The starting design was a 70-residue minibinder that laid two helices against a post-transcriptional regulator from Enterococcus. Nothing was measured in a lab: every structure was a computed prediction, and so was the effect of every change.

Target sequence, possibly one domain of the protein: MKLVDKWYFRDSLRRKEREFNESGYKTVTQEALWNYCVDYLWPRQKATTRRQQKRVLALVTPHAFFDYQQLKAQTKQTTLADMGDLSDLF

Starting binder sequence: MSEKIERRIRRARAARKELISEYLILAEYFRAEEGRMSPEKREQYREILGRYREAIALLARLIEALRAMQ

Backbone model:
Amino acid sequence: MKLVDKWYFRDSLRRKEREFNESGYKTVTQEALWNYCVDYLWPRQKATTRRQQKRVLALVTPHAFFDYQQLKAQTKQTTLADMGDLSDLF
Amino acid sequence: MSEKIERRIRRARAARKELISEYLILAEYFRAEEGRMSPEKREQYREILGRYREAIALLARLIEALRAMQ
């Protein structure tokens, strides 16, 4: 389901990854872009068909991507602060 | 007992790897863009990055402690 869909978008993801890397953001990977699309971008844009999803992915900008990454990190910041309670890892 | 410890080590390593990947992405962006950020935005990034570093370090110590129990 998810891996088959990811493979369908492989050229689109590779092209976008290259675009980010050429702009100086070399740590951004296809995996990071895929997660951004699946978890946030496509649901928010209500992109339900593969054609819509490719179009929306092609329009991804660094500003939009990093705004989401910061928001995600701020939400995780509460969870990171709670990592002092690591009882289930002991 | 040993099997449970091994599972916890694997979970901690996976969590640490994910945090490192996220940290590197945000740190690279911050280094490139901090001069164009408001003072408030820069402080938000510094706080976020600091918490990532702390969690990454904590997980390294946890993994070391768990390995010592084997």

On the binder's first helix, Glu18 and Glu22 formed salt bridges with target lysines, Ile25 and Tyr29 met target Phe66, and Glu28 hydrogen-bonded to the target loop at Lys26 and Thr27. The second helix ran from target Gln70 past Leu80 and Met83 to Phe90.

The first candidate introduced Arg11Gln, Leu26Pro, Glu28Met and Glu47Val into the binder, and its predicted affinity was severely compromised. No reliable pose emerged. Proline probably disturbed the first helix, and methionine could not reproduce the glutamate's hydrogen bonds to the target loop.

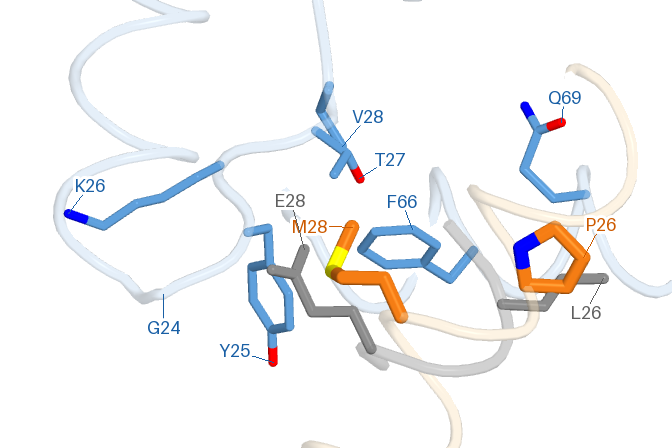
Glu28Met and Leu26Pro near target Lys26, Thr27 and Gln69, with old side chains gray, new ones orange and target residues blue. Here and below, any dashes link polar atoms that lie close in one sampled model; the text counts only contacts that most of the models share.

Glu18Ile and Glu22His left the modelled hold looser than that of the starting design. Both glutamates had paired with target Lys76, and Glu22 also with target Lys72. Neither replacement kept a steady contact, suggesting that this positive patch favored an acidic partner.

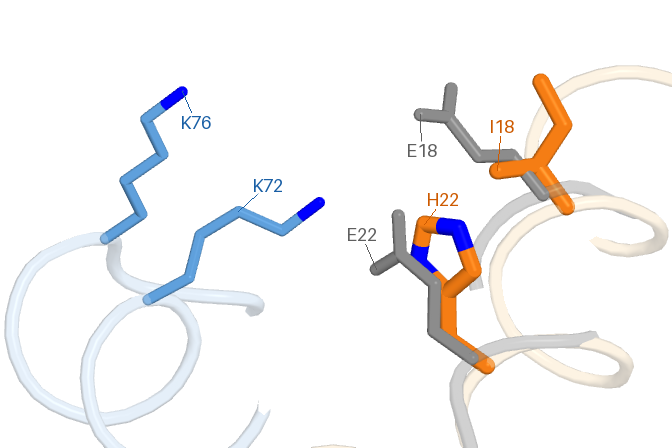
Glu22His and Glu18Ile beside target Lys72 and Lys76.

With Glu18Leu, Leu24Glu, Gln44Glu and Leu62Asn, the binder was predicted to hold the target less firmly. Its placement was uncertain, but losing a salt bridge and putting polar groups where leucines had met target Thr27 and Phe90 may both have contributed.

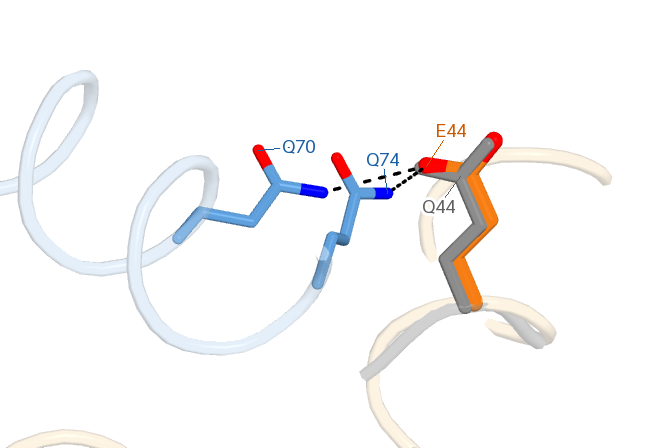
Gln44Glu beside target Gln70 and Gln74.

Arg8Leu, Glu22Lys, Glu28Lys and Leu62Met gave a greatly reduced computed affinity, with no dependable pose. The charge reversals were plausible causes: one faced the target's lysines, and the other removed the carboxylate that had bound its loop.

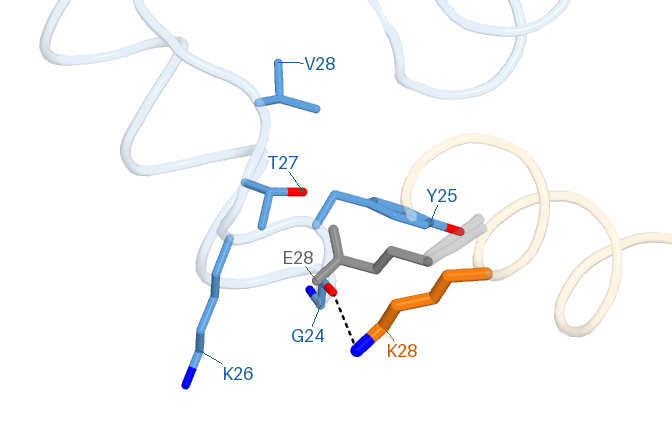
Glu28Lys at the target loop from Gly24 to Val28.

Glu22Leu, Leu24Asp, Tyr29Arg and Tyr52Phe loosened the predicted hold. The new leucine lay against target Lys72 and Lys76 but could not pair with their charges, the aspartate only grazed target Thr27, and the arginine kept target Phe66 while losing Tyr25. Added packing apparently did not repay these losses.

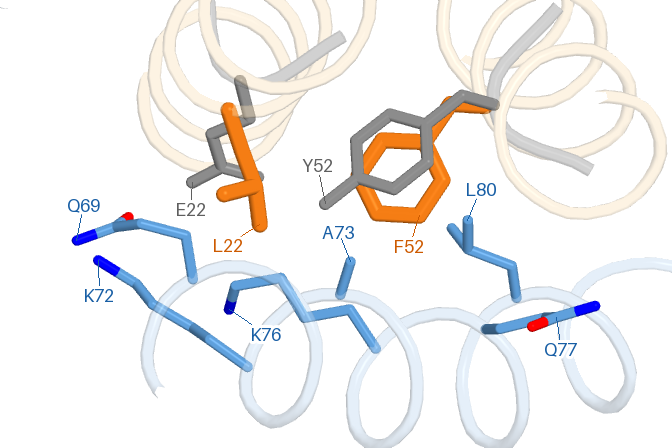
Glu22Leu and Tyr52Phe among target Lys72, Ala73, Lys76 and Leu80.

With Tyr29Met and Tyr52Glu, the modelled binder held on less firmly. Methionine retained target Phe66 but not Tyr25, while glutamate gave up target Leu80 and scarcely reached Ala73. The broad rings had probably covered these nonpolar surfaces better.

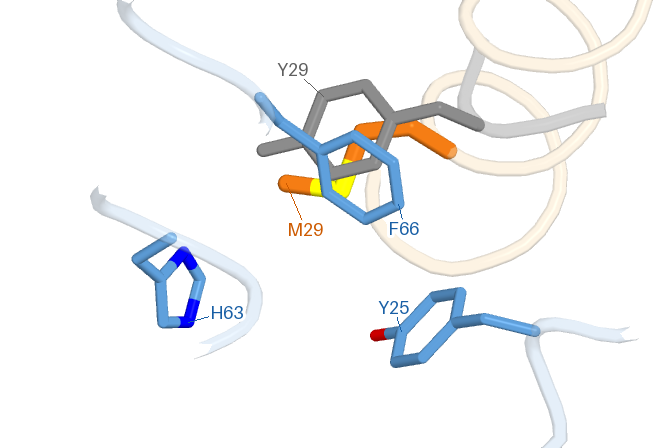
Tyr29Met near target Tyr25, His63 and Phe66.

Introduced together, Leu26Phe and Tyr52Phe sharply lowered the expected affinity, and the binder could not be placed with confidence. A ring may have been too bulky where leucine had rested on target Gln69, although loss of the tyrosine hydroxyl could also have mattered.

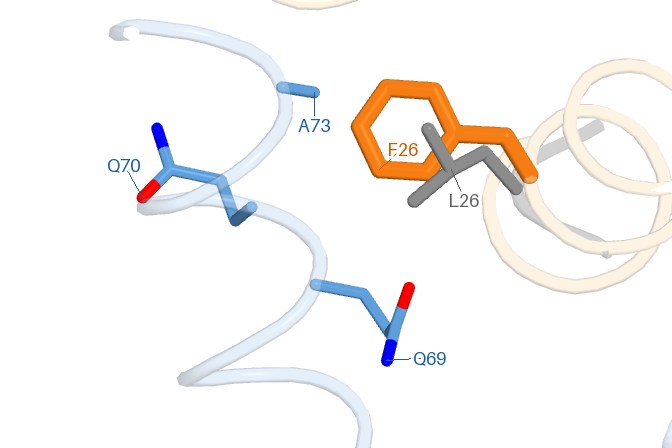
Leu26Phe beside target Gln69, Gln70 and Ala73.

Arg8Lys, Glu28Ala, Arg51Tyr and Leu58Ile left the computed hold looser and the pose unresolved. Alanine had no side-chain group to hydrogen-bond with target Lys26 and Thr27, which offered one likely explanation.

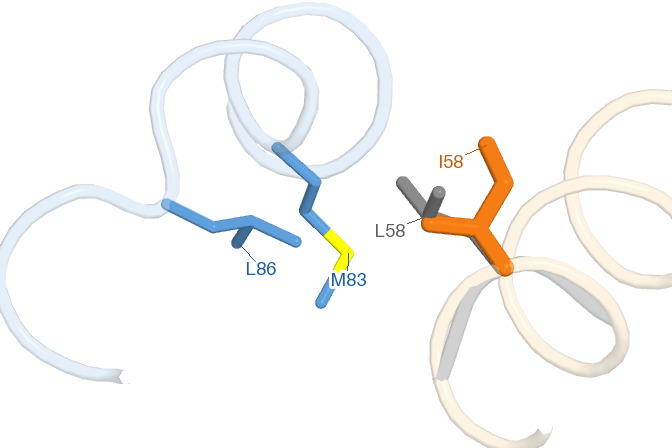
Leu58Ile, laid onto the earlier design's pose, near target Met83 and Leu86.

With Arg8Ala and Leu59Arg, the binder was predicted to hold about as firmly as before. The new arginine hydrogen-bonded to the backbone of target Leu80 and Asp82, while binder Leu62 traded target Phe90 for Met83 and Leu86. New bonds brought no clear net gain, and the starting design remained the best design so far.

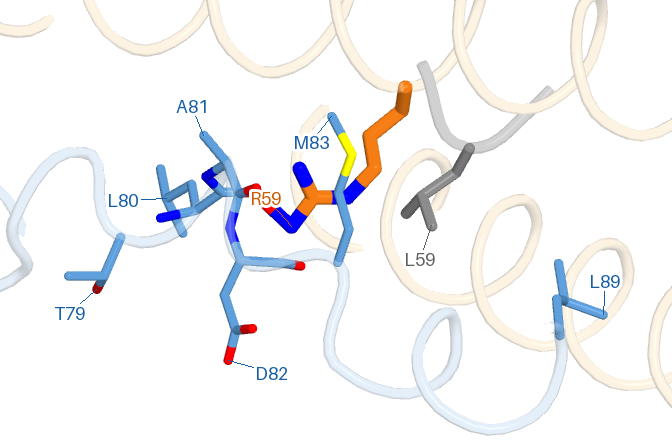
Leu59Arg near target Leu80, Asp82 and Met83.

Glu22Asp and Gln44Leu gave an improved predicted affinity. The shorter acid kept the salt bridge to target Lys72, and binder Glu18 now reached that lysine too. Leucine exchanged a hydrogen bond to target Gln70 for packing against Gln74. Preserving charge while adding nonpolar contact may have helped, and both changes were carried forward.

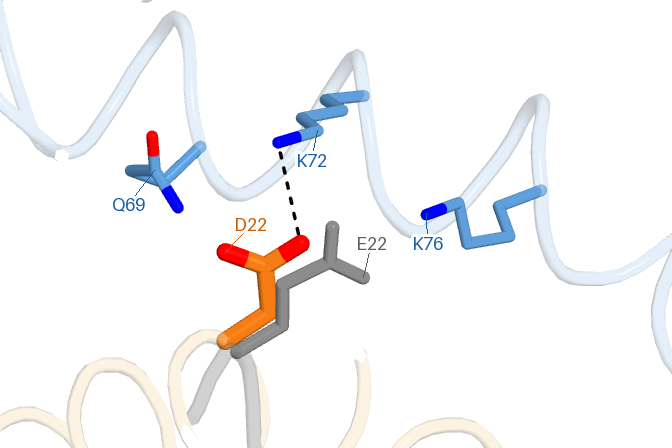
Glu22Asp beside target Gln69, Lys72 and Lys76.

Ile25Val and Leu58Ala left the modelled hold far looser than that of the new best design so far, with no trustworthy pose. Both trimmed nonpolar side chains, one from target Thr27, Val28 and Phe66, the other from target Met83 and Ser87, possibly leaving the interface underfilled.

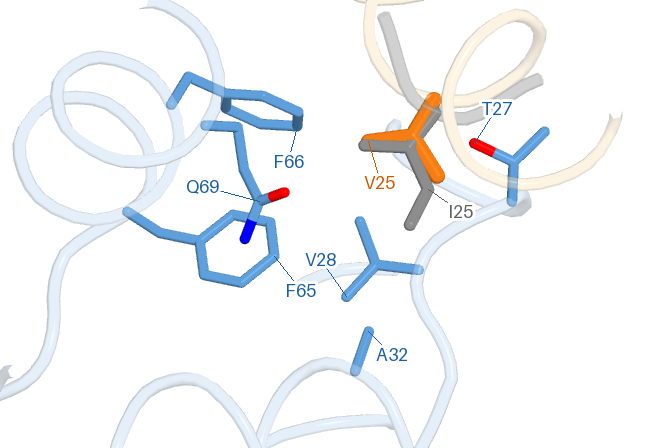
Ile25Val among target Thr27, Val28 and Phe66.

With Arg11Ser, Glu18Tyr, Leu19His and Ala55Phe, the computed grip was about as firm, and the changes were not kept. Tyrosine lost the salt bridges to target Lys72 and Lys76, and histidine lost the leucine's packing. Phenylalanine reached target Met83 as well as Leu80, perhaps compensating.

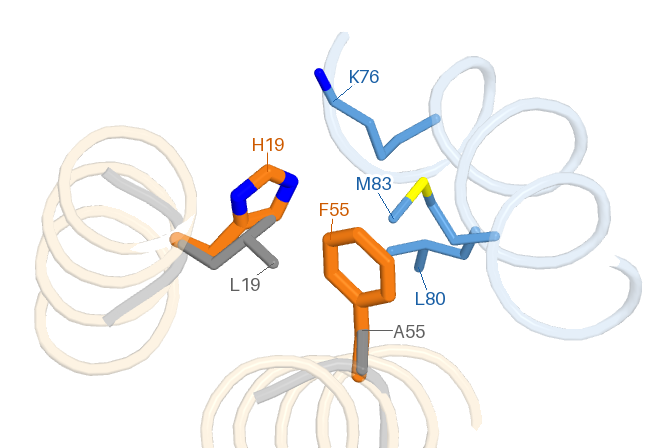
Ala55Phe and Leu19His near target Lys76, Leu80 and Met83.

Introduced into the binder, Ile25Met and Leu62Met raised the expected affinity. Binder Met25 kept target Thr27, Val28 and Phe66 and extended to Ala32 and Phe65, whereas binder Met62 kept target Phe90 but lost Leu89. Better filling by the long, flexible Met25 seemed the likelier cause, though it was not tested alone. Both changes joined the best design so far.

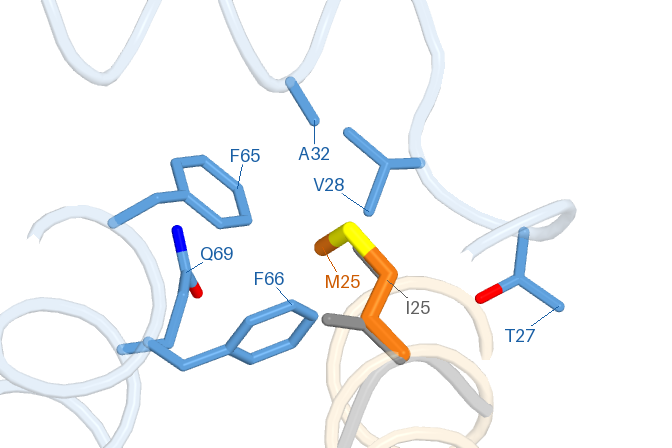
Ile25Met among target Thr27, Val28, Ala32, Phe65 and Phe66.

Arg8Gly, Arg11Lys, Ala15Lys and Leu58Glu left the predicted hold tighter, and all were carried forward. Where alanine had made no steady contact, binder Lys15 hydrogen-bonded to the backbone of target Gln77 and lay along Thr78 and Leu80. Binder position 58 let go of target Met83 and Ser87. The new loop contact may have outweighed that loss, but the whole pose shifted, making credit hard to assign.

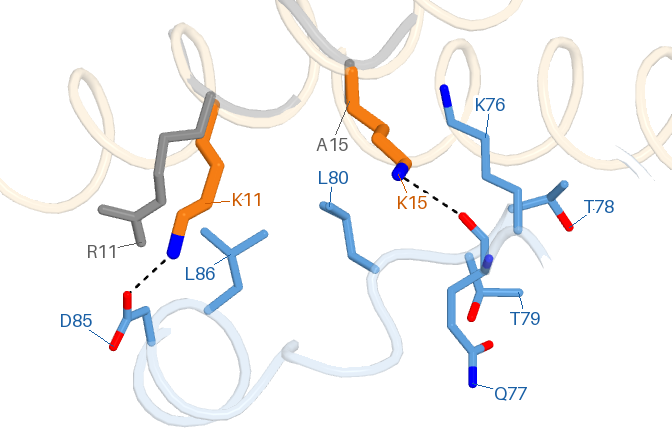
Ala15Lys and Arg11Lys near target Gln77, Thr78 and Leu80, with the old binder laid onto the new pose.

With Lys4His, Tyr29Arg, Ala55Gly and Ala65Gln, the binder was modelled as holding much less firmly, and its position became uncertain. Arginine replaced a ring that had contacted target Tyr25, His63 and Phe66, while glycine removed a methyl group from beside target Thr78 and may have weakened the second helix.

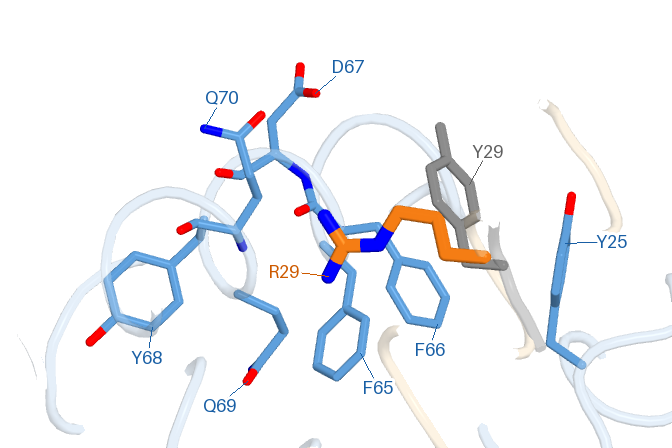
Tyr29Arg, laid onto the earlier design's pose, near target Tyr25 and Phe66.

Met25Phe, Lys41Gln, Ala55Val and Leu66Asn gave a heavily compromised computed affinity. Phenylalanine kept all of methionine's partners and added target Gln69, so its contacts did not explain the drop. However, binder position 41 lost its salt bridge to target Asp67, and binder Lys15 lost target Gln77 and Leu80, which may have mattered more.

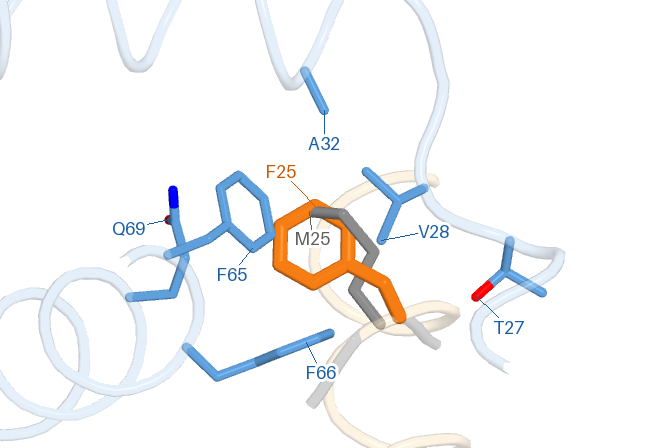
Met25Phe among target Thr27, Val28, Ala32, Phe65, Phe66 and Gln69.

Tyr29Met and Lys41Asn left the expected hold looser than that of the best design so far. Methionine kept target Tyr25 and Phe66 but lost His63, and asparagine gave up the salt bridge to target Asp67. Either loss could have been responsible, as could binder Glu18 leaving target Lys76.

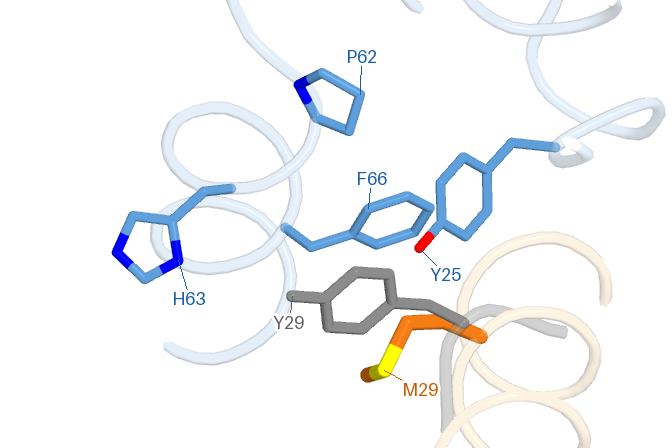
Tyr29Met near target Tyr25, Pro62, His63 and Phe66.

The best design overall therefore carried Arg8Gly, Arg11Lys, Ala15Lys, Glu22Asp, Ile25Met, Gln44Leu, Leu58Glu and Leu62Met. Its interface was modelled with confidence, and its predicted binding was far better than at the start.

Final binder sequence: MSEKIERGIRKARAKRKELISDYLMLAEYFRAEEGRMSPEKRELYREILGRYREAIAELARMIEALRAMQ

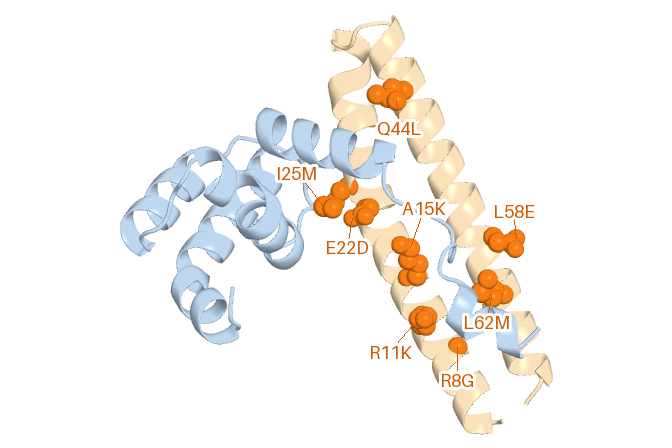
The final complex, with the target pale blue, the binder pale orange and side chains that differ from the start as orange spheres.

Because changes always came in groups, the preferences at single positions remained inferences. On the binder's first helix, the predictions favored a flexible, nonpolar Met25 against target Val28, Ala32, Phe65 and Phe66. Beside it they favored Glu28, accepting hydrogen bonds from target Lys26 and Thr27, and an aromatic Tyr29 against target Tyr25, His63 and Phe66. An acid at binder position 22 suited the target's lysine patch, with Glu18 a more replaceable helper, and binder Lys15 had the length to reach the backbone of target Gln77.

On the second helix, they favored Lys41 opposite target Asp67, Leu44 against target Gln70 and Gln74, Tyr52 over target Ala73 and Thr78, and nonpolar side chains at binder positions 59, 62, 66 and 69 along target Leu80, Met83, Leu89 and Phe90. They disfavored binders that lost the acid at 22 or 28, replaced the tyrosine at 29 or 52 or the lysine at 41, put proline or phenylalanine at 26, or carried a short valine or rigid phenylalanine at 25.